Engineer: The target is a TetR-type transcriptional regulator from Bacteroidota.
Target sequence: MRVRDDTKINTIFEATTALTSEVGLNRLTMSSIAQRAKMACGTLYIYFDSKERLLNELYMHLFVGSTLSILPSIGHLPLKKQLSIIWAKVLWFRVTNSSEVIFMHQFRYSVYASEETHKLDDQFVGFIKNLLGQGKEELIIKNIDSDLIIPLFYGYANNLARQMAMDEVEITDAIIDQTFHLCWDAIKS
Starting binder, a minibinder: MMSEEEREELRERIEEALEELLEEWKNKGSRSYEIVKKILDLGEALNFSRSGDFERAREIFEEVLA

The predicted pose of the binder on its target:
């Protein structure tokens, strides 16, 4: 196939994240999503046969696009550089995709997240912990429990992105670099 | 024990396979957990390669190809 009709799929995804930020994940229905997407409910069911299927596929779409797409370009790089590129991707995504971030957070703690989705999330967290663990072994990173380091990065990224959106501050390479240096200085040996 | 040339080739093959999986996911619009799992496995293999555990990296890579 040259190009699938991903325009309708993207419209459905955008409607779903927008409604989630407005009314919450549990109040979504296939009917309300179809109405927001300006399509017949039957058309929505052509693409997704259930709310659960739709939500898991949306999550995987966002997870790959926001997180996994950089893996080929960074895996051989020194640890600090890998973390800086990961930080840039994480922060950029949160600043430019606030509704998507809200959706991903609510979805992960919902009954809709499949067992397979949880296993993939856990595998990624394991990847990050292993990377941080290598940094501790190499004496590049402080010997602090990774479960304390990870919230430093994600908590700061979440708060910073929310503040910038409220203040209508445009994200720049300079801001990304400066904020990475704050985080790095906090964890470096 | 792998030679330095074999180690570099392994890393390059893992990176190429990872790029191909990301492109397959994007182009086919695939919603398969299997593709996402393979992407994560190969990312892990790259991490092992970086840390010098080339045998573990090769084991993961071969398992993904199987």
Every structure here is a computer model, and every verdict on binding comes from computed scores, not from an experiment.

Engineer: The first step makes two substitutions in the binder's helix 2, G43P and F48H. How does the pair compare with the starting design?

Analyst: The modelled interface deteriorates, so the starting design stays the incumbent. Binder G43 only skirts target L71 and F127, while P43 packs against both. Position 48 has no steady target contact before or after. Elsewhere, binder Y33 loses hydrogen bonds to target N56 and S114, and binder L18 leaves L71. Proline is a poor fit inside a helix, which may matter more than the contact it adds.

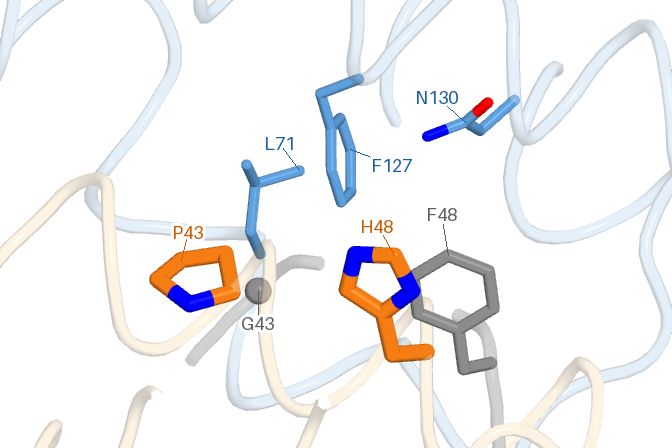
G43P and F48H near target L71, F127 and N130, with the old side chains gray, the new ones orange and the target's residues blue. Throughout, dashed lines are the polar contacts of just the one model drawn; the text counts only contacts that most of the models share.

Engineer: Next, from the same incumbent, come W25F in helix 1 with L40I and F48Y in helix 2. What happens?

Analyst: This set is predicted to bind far worse, and the incumbent stands. F25 still packs on target H61 and V64, as W25 does. I40 keeps target L120 and meets M60, but gives up L68, Q123 and F124. Y48 finds no steady partner. The whole binder also shifts, and Y33 again loses its hydrogen bonds to N56 and S114. With the pose moving, no single substitution can be blamed.

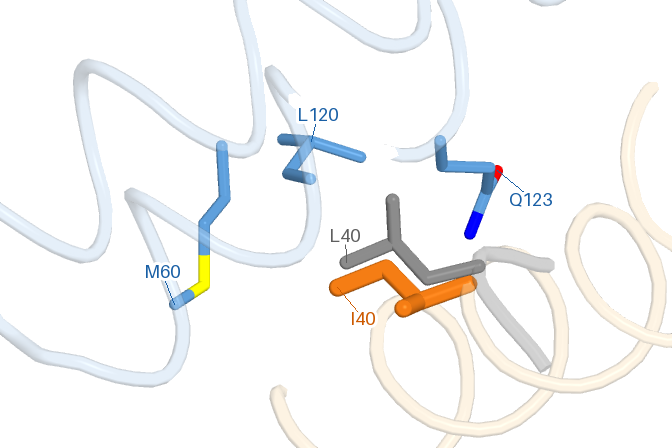
L40I near target M60, L120 and Q123, with the old binder laid onto the new pose.

Engineer: Then V36A and F48Y, both in helix 2, again on the starting design?

Analyst: The modelled interface improves, and both substitutions are carried forward. Binder V36 packs on target M60, F63, V64 and L120; the smaller A36 sits only loosely near M60, V64, L68 and L120. Binder W25 gains hydrogen bonds to H61, but Y33 loses its bonds to N56, S114 and T117. These changes pull in opposite directions, so the contacts don't explain the gain. Y48 still has no steady contact, and it was also part of the previous, losing set.

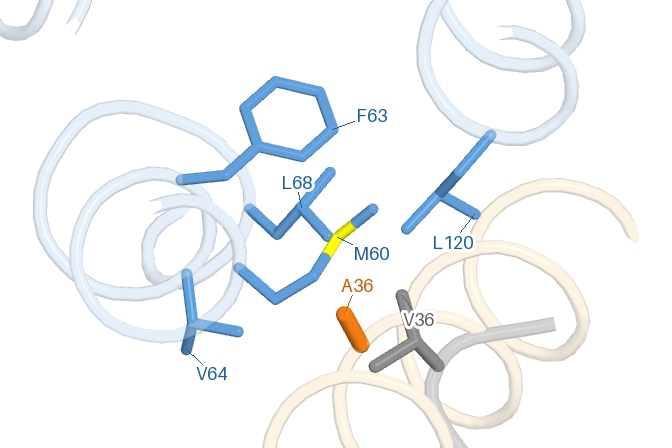
V36A near target M60, F63, V64, L68 and L120.

Engineer: On that new incumbent, the following step combines K28W, in the loop between the helices, with K37R, L40I and D41S in helix 2.

Analyst: It is predicted to bind better, so all four are kept. K28 merely approaches target D6, whereas W28 hydrogen-bonds to it and packs on D6, I9, F13 and H61. R37 trades packing on L120 for packing on Q123, plus a hydrogen bond from its backbone to Q123. I40 holds L40's partners and adds F127, and S41 keeps D41's hydrogen bond to Q123. Tryptophan's large aromatic surface plausibly helps at the loop, though the four can't be separated. L40I also appeared in a losing set, so its effect seems to depend on its surroundings.

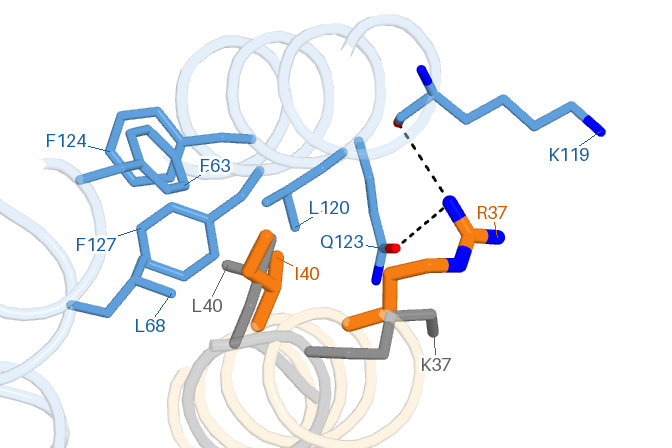
L40I and K37R near target F63, L68, K119, L120, Q123, F124 and F127.

Engineer: Now two substitutions in helix 1, L18Y and W25Y. Where do they leave the binder?

Analyst: Far worse off by prediction, so the incumbent is unchanged. Yet Y18 packs on target L71 and P72 just as L18 does, and Y25 keeps M60 and V64 while its side chain adds a hydrogen bond to the backbone of M60. The only loss listed elsewhere is binder L46's packing on G75. The contacts simply don't account for so large a drop.

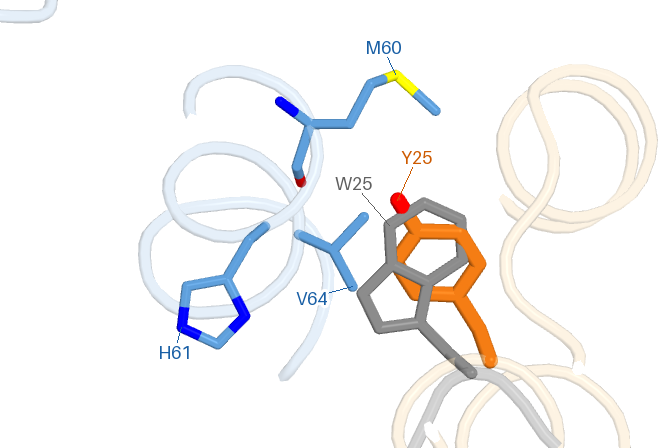
W25Y near target M60, H61 and V64.

Engineer: What about L22Q in helix 1, W28V in the loop, and A36I and G43I in helix 2?

Analyst: The modelled interface deteriorates sharply, and none of the four is kept. Q22 holds target P72 but loses S69. V28 loses every steady contact W28 had, perhaps because valine is so much smaller. I36 packs on M60, V64 and L120, and I43 on L71, P72 and F127, so those two positions gain packing. The pose shifts, however, and binder L18, E19 and W25 each lose a contact. Added packing in one place does not rescue the set.

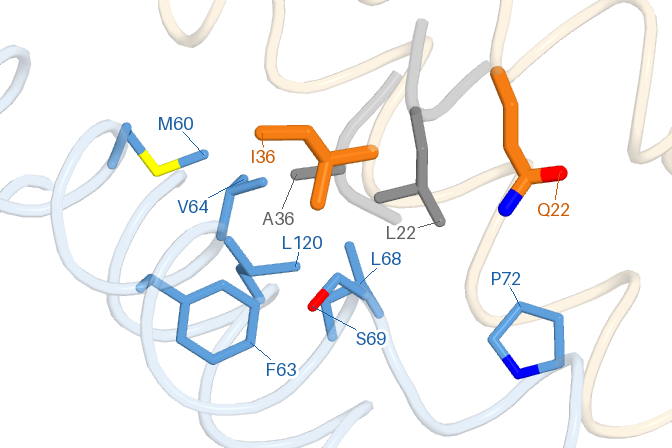
A36I and L22Q near target M60, F63, V64, L68, S69, P72 and L120.

Engineer: The next set is L18Q in helix 1 with G43N and E44V in helix 2.

Analyst: Again, it is predicted to bind far worse than the incumbent, which remains. Q18 keeps target P72 but drops L71; a polar side chain is probably less at home there than leucine. N43 packs on L71 and F127, which G43 only skirts. V44 loses even the loose approach E44 made to F127 and N130. Binder E19 also leaves P72, and W28 leaves I9 and F13.

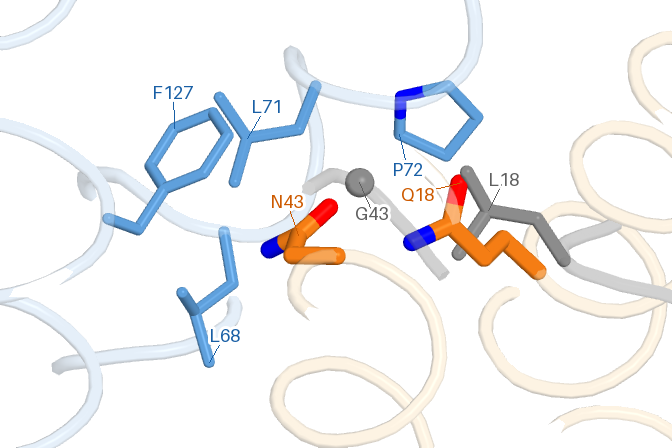
G43N and L18Q near target L68, L71, P72 and F127.

Engineer: And W25L in helix 1, together with E44D and S51A in helix 2?

Analyst: The modelled interface improves, and this becomes the incumbent with all three substitutions. L25 keeps W25's packing on target V64 but gives up M60. D44 packs on F127 and hydrogen-bonds to N130, where E44 only came near them. A51 packs on Q134, which S51 barely reached. Binder R11 now packs on H76, L22 reaches L68, and W28 hydrogen-bonds to E57, while Y33 loses S114 and R31 loses H61. The firmer hold at position 44 may contribute, but the trio was tested only together.

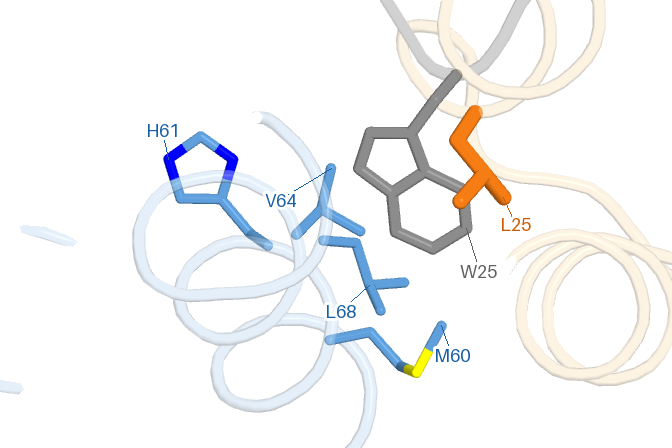
W25L near target M60, H61, V64 and L68.

Engineer: From there, R11E in helix 1 and I39K in helix 2. What does the prediction say?

Analyst: It says far worse, and the incumbent stays. The model doesn't settle on a dependable placement for this version, so there are no new contacts to read. In the incumbent, binder R11 packs on target H76 and I39 on L68. Lysine would bring a charge to a nonpolar neighbour, a likely handicap, but R11E changes at the same time and the two can't be told apart.

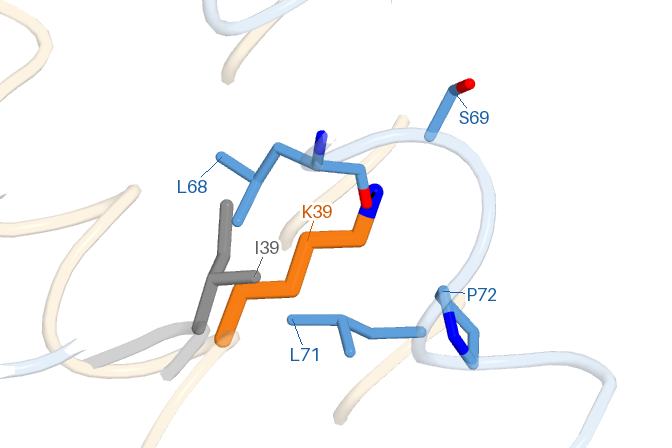
I39K near target L68, S69, L71 and P72.

Engineer: Next are W28Y in the loop and G43F in helix 2.

Analyst: The pair is predicted to bind far worse, so neither is adopted. W28 hydrogen-bonds to target E57 and packs on E57 and M60; Y28 leaves both and packs on R4. F43 gains broad packing on L68, L71, P72 and F127, yet binder R11 loses H76, E19 loses P72 and L22 loses S69. The bulk of phenylalanine may be crowding its neighbours.

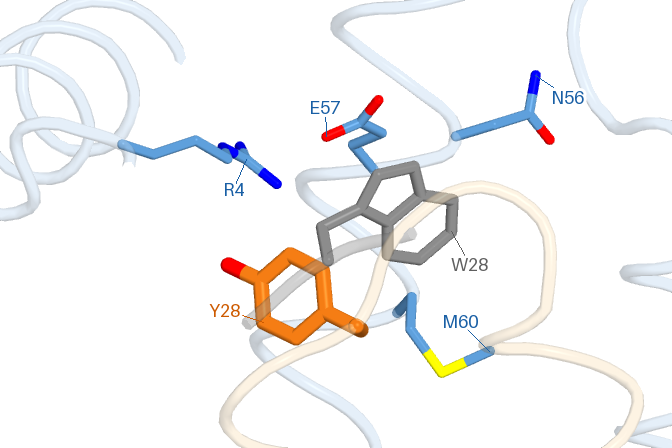
W28Y near target R4, N56, E57 and M60.

Engineer: Then L22I in helix 1 with D44L, N47V and Y48F in helix 2, tested against the same incumbent?

Analyst: A steep deterioration in the modelled interface, and the incumbent holds. I22 keeps target S69 and P72 but loses L68. L44 packs on N130 without D44's hydrogen bond to it or packing on F127. V47 gives up N47's hydrogen bond to Q82 for packing on F127, L131 and Q134. F48, like Y48, only approaches N130 and Q134. Leucine and valine side chains can't hydrogen-bond, which probably costs something at 44 and 47.

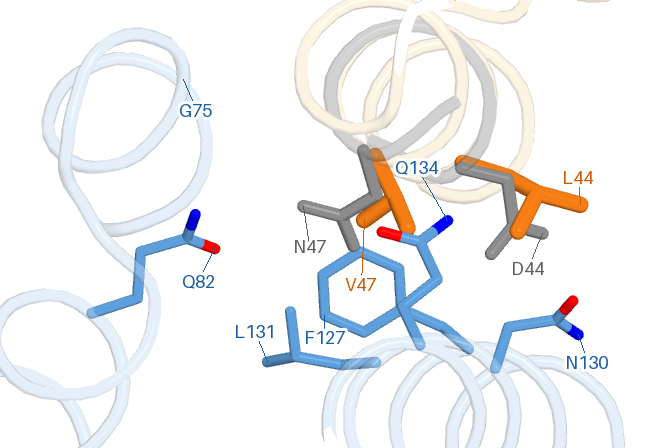
N47V and D44L near target G75, Q82, F127, N130, L131 and Q134.

Engineer: The next four all lie in helix 2: Y33N, A36F, D44I and L46N.

Analyst: They leave the binder far worse by prediction, and none is carried forward. Y33 hydrogen-bonds to target N56 and T117 and packs on M60, E116 and T117. N33 loses all of that and packs only on L120, plausibly because asparagine is much smaller. F36 packs widely, on M60, F63, V64, L68 and L120. I44 keeps F127 but not the bond to N130, and N46 still packs on G75.

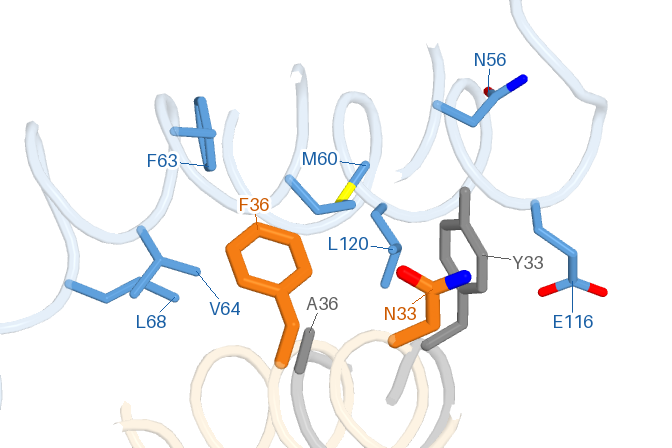
Y33N and A36F near target N56, M60, F63, V64, L68, E116 and L120.

Engineer: How do A36G, D44E and Y48Q fare, also in helix 2?

Analyst: Far worse than the incumbent, which is retained. G36 only loosely approaches target M60, L68 and L120, losing A36's packing on L120. E44 keeps the hydrogen bond to N130 but packs there instead of on F127. Q48 merely nears Q134. Binder Y33 even gains contacts with N56 and L120. Glycine has no side chain to pack and tends to loosen a helix, so it may be part of the problem.

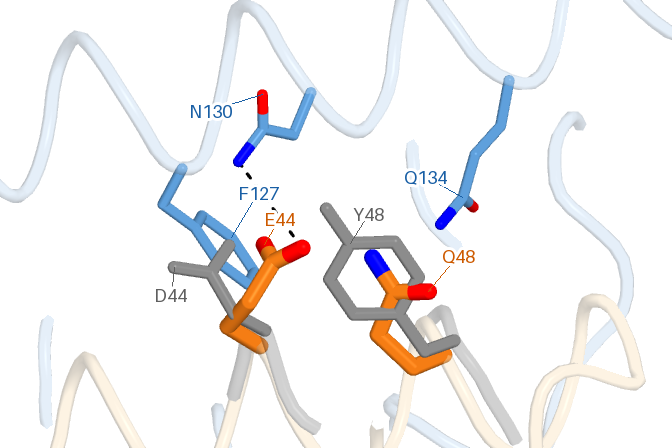
D44E and Y48Q near target F127, N130 and Q134.

Engineer: Now L25F in helix 1, W28R in the loop, and Y33E and A36R in helix 2.

Analyst: This set is also predicted to bind far worse, and the incumbent remains. F25 gains target M60 and H61 beside V64, but R28 has no steady contact. E33 swaps all of Y33's partners for a salt bridge with target R53. R36 packs on M60 and sits close to that same R53, where two positive charges would be expected to repel. The pose shifts as well, so the damage can't be pinned on one residue.

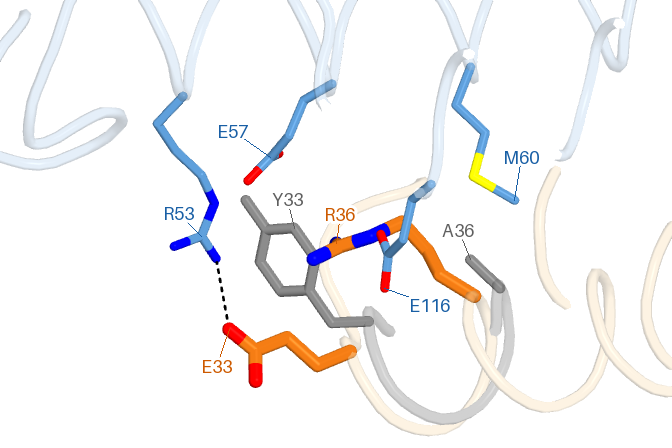
Y33E and A36R near target R53, E57, M60 and E116, with the old binder laid onto the new pose.

Engineer: And E19Q in helix 1 with Y33F, A36G and N47Q in helix 2?

Analyst: The modelled interface deteriorates badly, so the incumbent is untouched. F33 packs on target N56, M60, E116, T117 and L120 but loses the hydrogen bonds to N56 and T117; without tyrosine's hydroxyl, it can't make them. G36 again only hovers near M60, L68 and L120. Q19 still packs on P72, and Q47 keeps the bond to Q82 while adding F127 and L131. Binder R37 also loses its side-chain hydrogen bonds to Q123 and the backbone of K119.

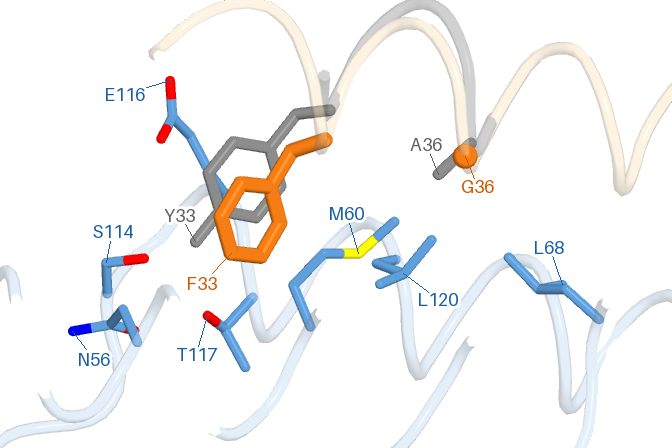
Y33F and A36G near target N56, M60, L68, S114, E116, T117 and L120.

Engineer: That was the last step. Which design finishes best?

Analyst: The incumbent set by W25L, E44D and S51A, which also carries K28W, V36A, K37R, L40I, D41S and F48Y. It is predicted to bind far better than the starting design.
Final binder: MMSEEEREELRERIEEALEELLEELKNWGSRSYEIARKIISLGDALNYSRAGDFERAREIFEEVLA

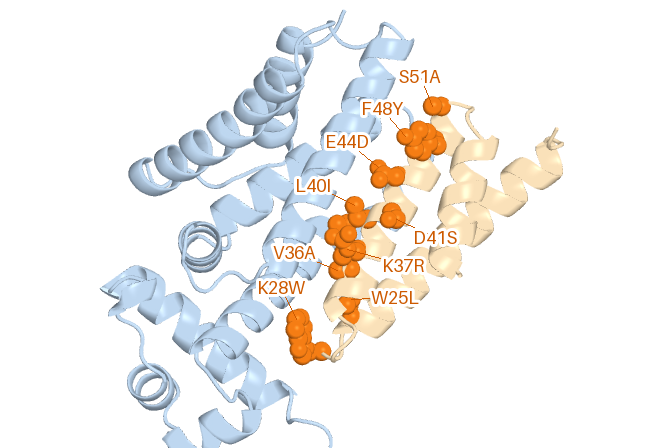
The whole final complex, target pale blue and binder pale orange, with the side chains that differ from the start as orange spheres.

Engineer: So what does this target want from a binder?

Analyst: The predictions favor a nonpolar face along helix 1. Leucines at 18 and 22 meet target L68, S69 and P72, and every replacement tried there sits in a losing set. At 25, leucine against V64 is in the best design, while phenylalanine and tyrosine appear only in losing ones.

In the loop, W28 is favored beside E57 and M60; valine, tyrosine and arginine all lose its contacts there. In helix 2, Y33 should both pack and hydrogen-bond: asparagine, glutamate and phenylalanine each give up its bonds to N56 and T117. Isoleucines at 39 and 40 suit the nonpolar ground around L68, L120 and F127, although L40I has been in both a losing and a winning set.

Polar side chains have their place further along: R37 and S41 at Q123, D44 at N130, N47 at Q82, and R50 at Q134 and E138. Position 36 seems to want alanine, since glycine, isoleucine, phenylalanine and arginine all come in losing sets. G43 is best left alone, as each larger residue tried there gains packing in a design that scores worse.

The things to avoid, then, are bulk at 36 and 43, charge at 39, and nonpolar swaps at 44. Most of these substitutions were tested in company, so each lesson is a lean, not a proof. More contact alone is no guide: several losing sets gained it.